Nanobody mutations at the surface of a bacterial nucleotidyl transferase domain protein

The target was a bacterial polymerase nucleotidyl transferase domain-containing protein: MKGYFTMPLNQLMKILKSLEYEVHRKYKAELKGIFGSHAREEASGSSDIDLLVESDNGATLLDLSELGNFLEEKLERKVDLVCQSTLLEEIRPYIYNDLVLL

The starting binder was a nanobody (VHH): QLQLVESGGGLVQAGGSMRLSCAASGSVSGYQMGWHRQAPGKQRELVAAILDGSTFYDDSVKGRFTISRDNTKNTVYLQMNSLKVEDTAVYYCARREDYYSPFTYWGQGTQVTVSS

Co-folded model of the target and the binder:
Amino acid sequence: MKGYFTMPLNQLMKILKSLEYEVHRKYKAELKGIFGSHAREEASGSSDIDLLVESDNGATLLDLSELGNFLEEKLERKVDLVCQSTLLEEIRPYIYNDLVLL
Amino acid sequence: QLQLVESGGGLVQAGGSMRLSCAASGSVSGYQMGWHRQAPGKQRELVAAILDGSTFYDDSVKGRFTISRDNTKNTVYLQMNSLKVEDTAVYYCARREDYYSPFTYWGQGTQVTVSS
């Protein structure tokens, strides 16, 4: 049963940092940070993990979709990926004010 | 109690450069340090951040601003090049507390004014 576990921020960071090389090599992306309720230590067991990413030149939407699936498998939680280069200006403060760098 | 003191702000013409400094009364190493700015009538926004070897920049300043730190002096810098009138704001230094507490320490701010 998923959605009732809360992963502590320090554990989440350790896992994500351990995956950075593979994420870059296989999915042409850089993990920039964690935001949202996990970054504020307010996550519930049903909270998604919100990640800010940036795609390398040449990355495709398939790469991003496959990255999402990969991270969900590794974290055993739903992951929402937001690409930095596609952020609307008015949304940026809400993401950046919570951002925990990886 | 940690104190953060910003300096280096002032008046500069558009296209010019300026370097901000943030002296911390405690360690900057191992903490996420950031520069935020608040223009009149707008929300405070993250401009740049640094944690160990990782840096982050808002797209509006990428390529023009550089965050750096000197761990031996407990000081964080923001080098600002190619300044625009839109960069006019009060700039705040911030230290995010460790991941046991999502608390943030803030400095008092330093005014940067870019004239055309």

The site centred on the target's C-terminal stretch, Leu99 to Leu102, with helical residues such as Gln84 and Tyr96. The binder's CDR1 and CDR2 met this stretch, while CDR3 reached the target's Leu9, Asn10, Met13 and Ala39 to Glu41. Numbering is sequential along each chain and follows no antibody scheme. All structures and outcomes here were computed, not measured: each effect reflects how a predicted interface was rated.

1. Methionine in place of the binder's Phe56, in CDR2, was predicted to be very damaging. The phenyl ring had rested against the target's Leu52, Gln84, Tyr96, Leu99 and Leu101, and the mutant could not be placed reliably on the target. Methionine is also hydrophobic, but a flexible chain probably fills this broad patch less well than a flat ring.

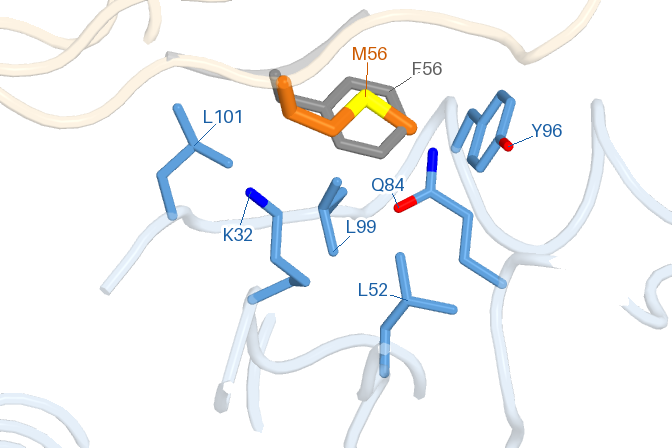
Methionine (orange) in place of the binder's Phe56 (gray), with target residues in blue, including Leu52, Tyr96 and Leu101. Dashes in these pictures mark polar contacts in a single prediction; a bond that most other predictions lack is treated as absent in the text.

2. With glutamate in place of Ser54, also in CDR2, the modelled interaction became much weaker. Serine had hydrogen-bonded to the backbone of the target's Leu102, whereas the mutant gave no dependable complex. A longer, negatively charged side chain may fit poorly against the end of the target chain.

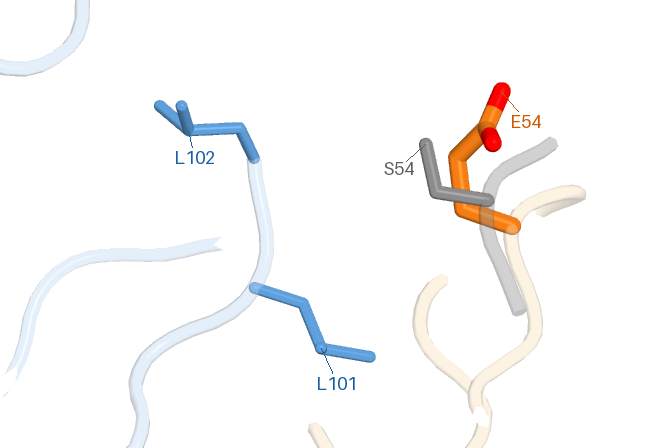
Glutamate in place of the binder's Ser54, with the target's Leu101 and Leu102.

3. Glycine in place of the same Ser54 lowered predicted affinity sharply. The binding arrangement became uncertain, and here excess bulk could not be the cause. Together, the two mutants suggest a need for a small side chain able to bond to the target's Leu102 backbone, although glycine may also have loosened the loop.

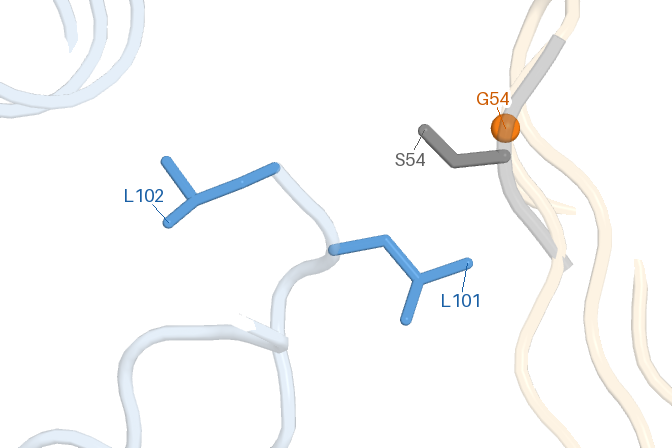
Glycine in place of the binder's Ser54, with the target's Leu101 and Leu102.

4. Tryptophan in place of Ala49, in CDR2, was predicted to be highly damaging. The alanine methyl group had lain against the target's Leu101, and no trustworthy placement emerged for the mutant. There was probably too little room for an indole ring.

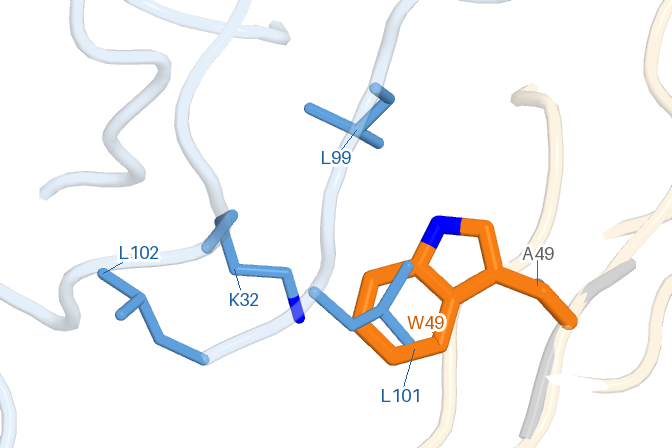
Tryptophan in place of the binder's Ala49, overlaid on the earlier pose with the target's Lys32, Leu99, Leu101 and Leu102.

5. Serine in place of Pro102, in CDR3, was predicted to be tolerated, with no clear change. Proline had contacted the target's Arg40 and Glu41, while serine only grazed Arg40, so that packing seemed to contribute little. The starting design remained the running best.

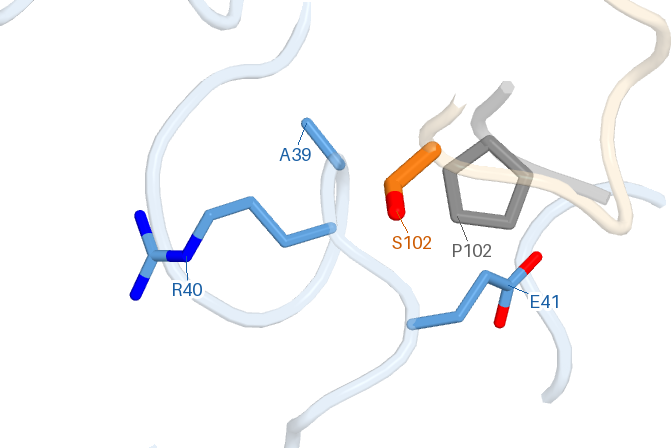
Serine in place of the binder's Pro102, with the target's Ala39, Arg40 and Glu41.

6. Asparagine in place of Thr55, in CDR2, weakened the modelled interaction. Threonine had only brushed the target's Lys32 and Leu101, yet the mutant's position on the target was uncertain. Those contacts do not explain the loss; the branched threonine may have helped hold its neighbours in shape.

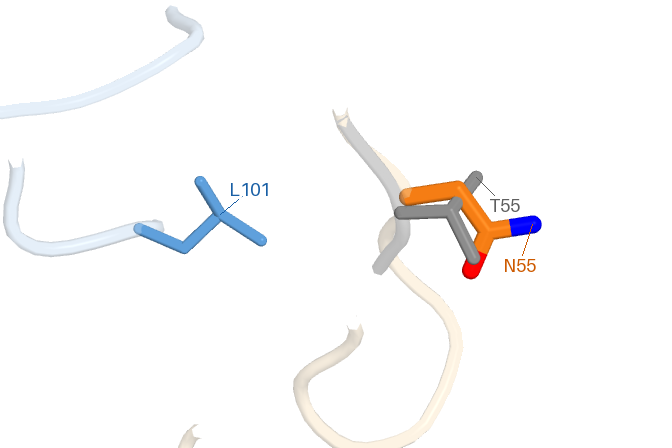
Asparagine in place of the binder's Thr55, with the target's Leu101.

7. Serine in place of Tyr100, in CDR3, was predicted to be advantageous, and this mutant became the running best. Tyrosine had made no consistent contact, and serine lightly touched the target's Glu41, while the binder's Tyr99 lost its contact with the target's Asn10. A small hydroxyl-bearing residue may suit the nearby carboxylate, but so faint a contact is thin evidence.

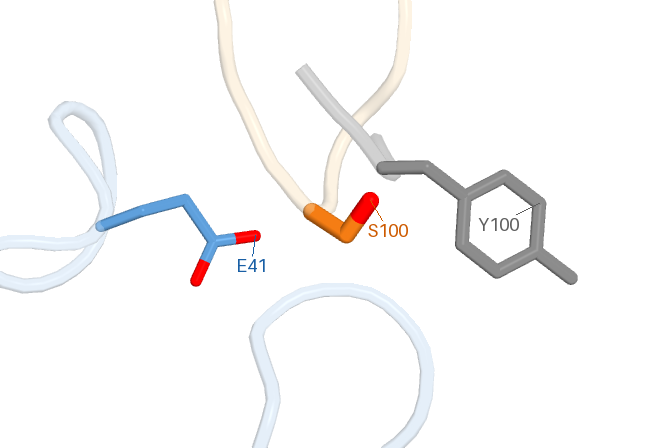
Serine in place of the binder's Tyr100, with the target's Glu41.

8. Leucine in place of Arg96, in CDR3, gave much lower predicted affinity than the running best. Arginine had hydrogen-bonded to the target's Ala39 backbone and leaned on its Val100. The mutant had no reliable binding mode, perhaps because leucine's shorter, nonpolar side chain cannot donate a hydrogen bond.

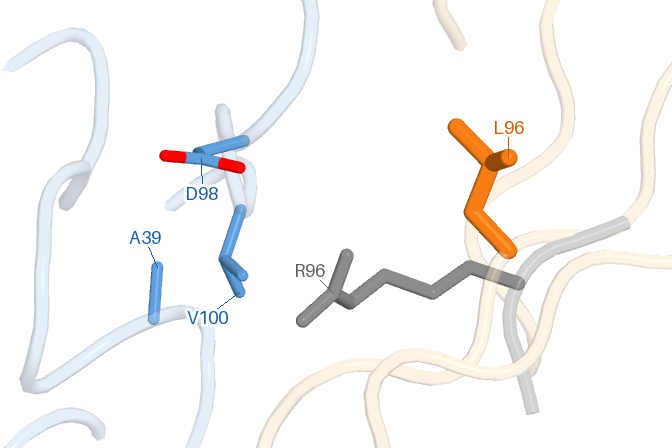
Leucine in place of the binder's Arg96, overlaid on the earlier pose with the target's Ala39, Asp98 and Val100.

9. With phenylalanine in place of Gln32, in CDR1, the modelled interaction became far weaker. Glutamine had hydrogen-bonded to the backbone of the target's Leu99 and Leu101 and lain against Val100 and Leu101; the mutant found no convincing fit. An amide can both donate to and accept from exposed backbone, a role the ring presumably could not fill.

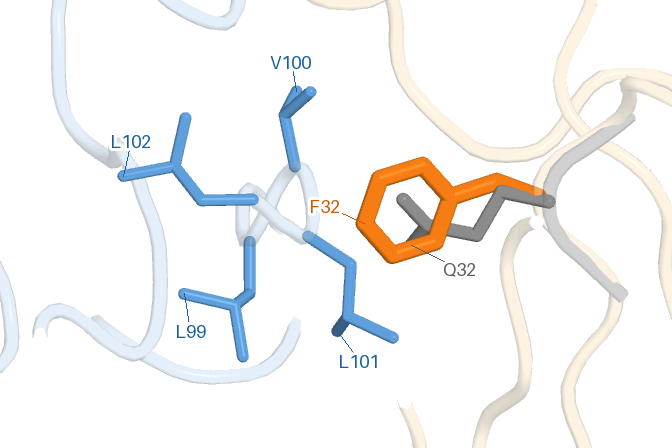
Phenylalanine in place of the binder's Gln32, overlaid on the earlier pose with the target's Leu99 to Leu102.

10. Tryptophan in place of the binder's Phe56 lowered predicted affinity. The indole kept the phenyl ring's partners, reached the target's Lys32 and hydrogen-bonded to its Gln84. However, the binder's Asp58 lost both its hydrogen bond and its packing with the target's Tyr96. The larger ring may have cost more nearby than it gained locally.

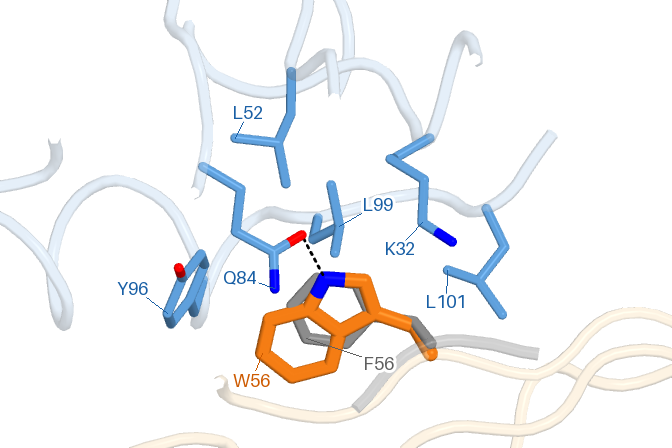
Tryptophan in place of the binder's Phe56, with target residues including Lys32, Gln84 and Tyr96.

11. Lysine in place of the binder's Arg96 strengthened the modelled interaction and joined Ser100 in the running best. Arginine's contacts with the target's Ala39 and Val100 gave way to a hydrogen bond to its Leu99 backbone. The binder's Ser100 now packed against and hydrogen-bonded to the target's Glu41, while the binder's Pro102 no longer rested on the target's Arg40. Lysine kept a positively charged donor and may have let CDR3 settle more favorably.

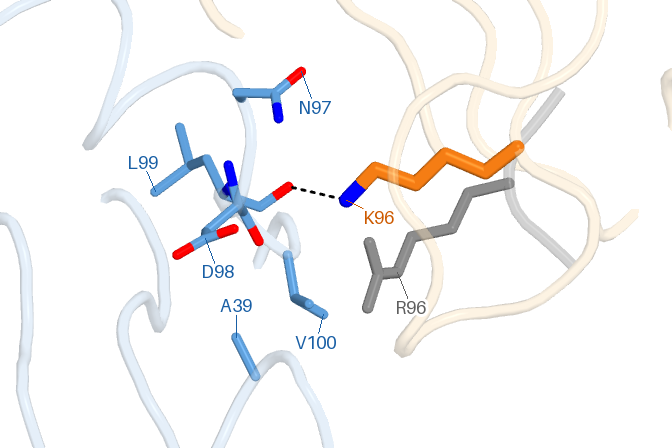
Lysine in place of the binder's Arg96, with target residues including Ala39, Asp98, Leu99 and Val100.

12. Proline in place of Tyr99, in CDR3, left predicted affinity about the same and was not carried forward. Tyrosine had covered the target's Leu9 and Met13, whereas proline only skimmed Leu9, Ala39 and Val100. The aromatic contact appeared dispensable.

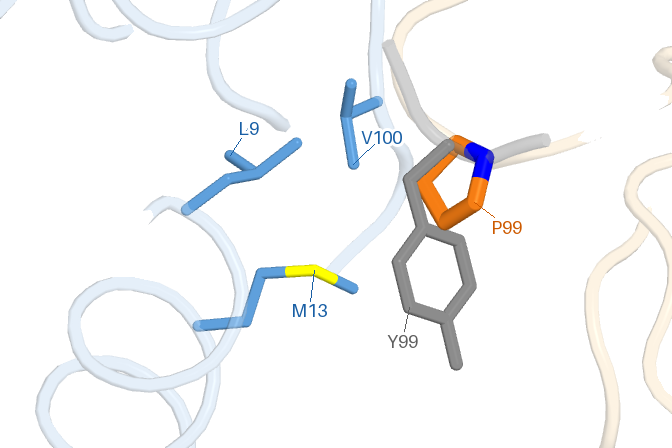
Proline in place of the binder's Tyr99, with the target's Leu9, Met13 and Val100.

13. Tyrosine in place of Phe103, in CDR3, raised predicted affinity and was added to the running best. Neither residue touched the target consistently, so contacts do not account for the gain. An indirect effect of the hydroxyl on the loop is possible.

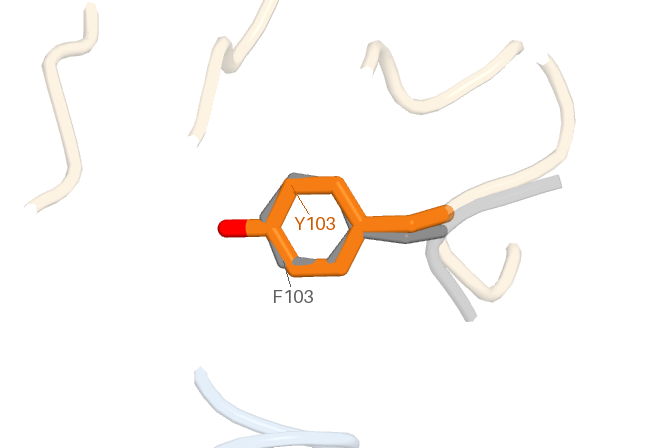
Tyrosine in place of the binder's Phe103, with no target residue close enough to be drawn.

14. Arginine in place of Leu51, in CDR2, was predicted to be tolerated but brought no clear gain, so leucine stayed. Arginine preserved the packing against the target's Leu101 and added hydrogen bonds to the backbone of Leu101 and Leu102. The binder's Lys96 also gained one to the target's Asp98 backbone. The cost of ordering and desolvating a long, charged side chain may have offset these bonds.

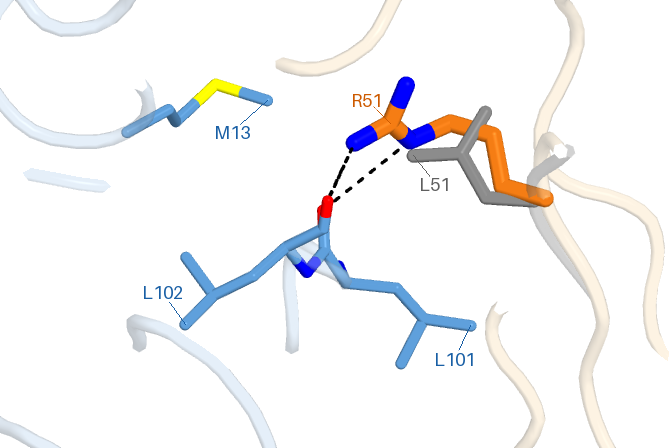
Arginine in place of the binder's Leu51, with the target's Met13, Leu101 and Leu102.

15. Aspartate in place of the binder's Lys96 was predicted to be severely damaging. Lysine had bonded to the target's Leu99 backbone, and the mutant could not be positioned with any certainty. Like leucine, aspartate lacks a side-chain donor, and its charge may also have been repelled by the target's Asp98.

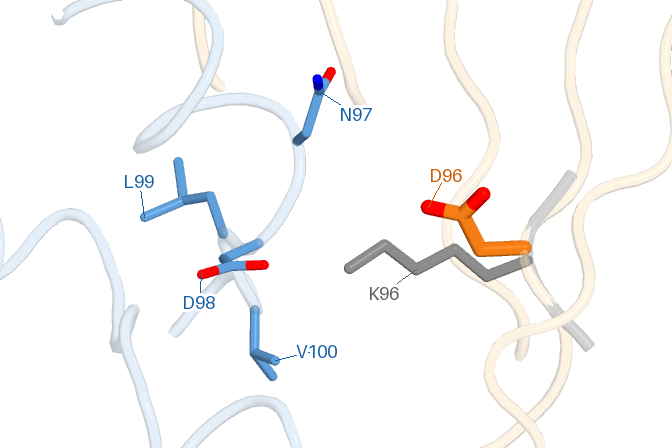
Aspartate in place of the binder's Lys96, overlaid on the earlier pose with the target's Asn97 to Val100.

16. Methionine in place of the binder's Gln32 made the modelled interaction much weaker. Glutamine had still been bonded to the backbone of the target's Leu99 and Leu101, and no credible complex emerged without it. Since methionine is similar in size, loss of the amide is a likelier explanation than bulk for both mutants at this position.

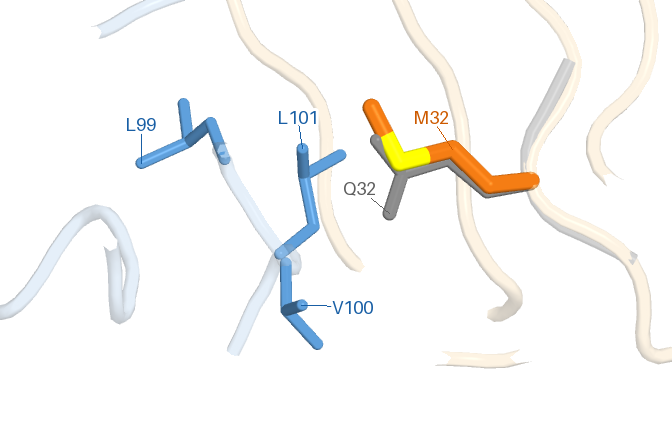
Methionine in place of the binder's Gln32, overlaid on the earlier pose with the target's Leu99, Val100 and Leu101.

The best design overall carried lysine in place of Arg96, serine in place of Tyr100 and tyrosine in place of Phe103, all in CDR3. Its interface was modelled with confidence, and its predicted affinity was far higher than that of the starting design.

Its sequence was: QLQLVESGGGLVQAGGSMRLSCAASGSVSGYQMGWHRQAPGKQRELVAAILDGSTFYDDSVKGRFTISRDNTKNTVYLQMNSLKVEDTAVYYCARKEDYSSPYTYWGQGTQVTVSS

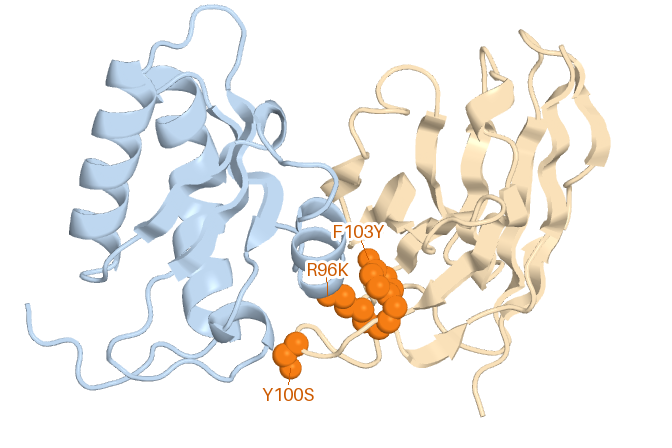
The whole final complex, with the target pale blue, the binder pale orange and the side chains that differ from the start as orange spheres.

Against this target, the predictions favor a binder that hydrogen-bonds to the C-terminal backbone and fits closely around the hydrophobic side chains there. The backbone bonds came from glutamine at binder position 32, serine at 54 and a long, positively charged donor at 96, where lysine was preferred to arginine. Packing was best served by phenylalanine at 56 and a small alanine at 49, with either leucine or arginine at 51. Around this core, the final binder's Asp58 formed a salt bridge with the target's Arg92 and a hydrogen bond to its Tyr96, while the binder's Tyr57 backbone and Asp59 bonded to the target's Gln84.

The predictions also favor keeping the binder's Thr55, with serine at 100 facing the target's Glu41 and, for unclear reasons, tyrosine at 103. Binder positions 99 and 102 each accepted the one substitution tried. The changes to avoid are nonpolar residues at 32, a nonpolar or acidic residue at 96, bulk at 49, glycine or glutamate at 54, and either a flexible chain or a larger ring at 56.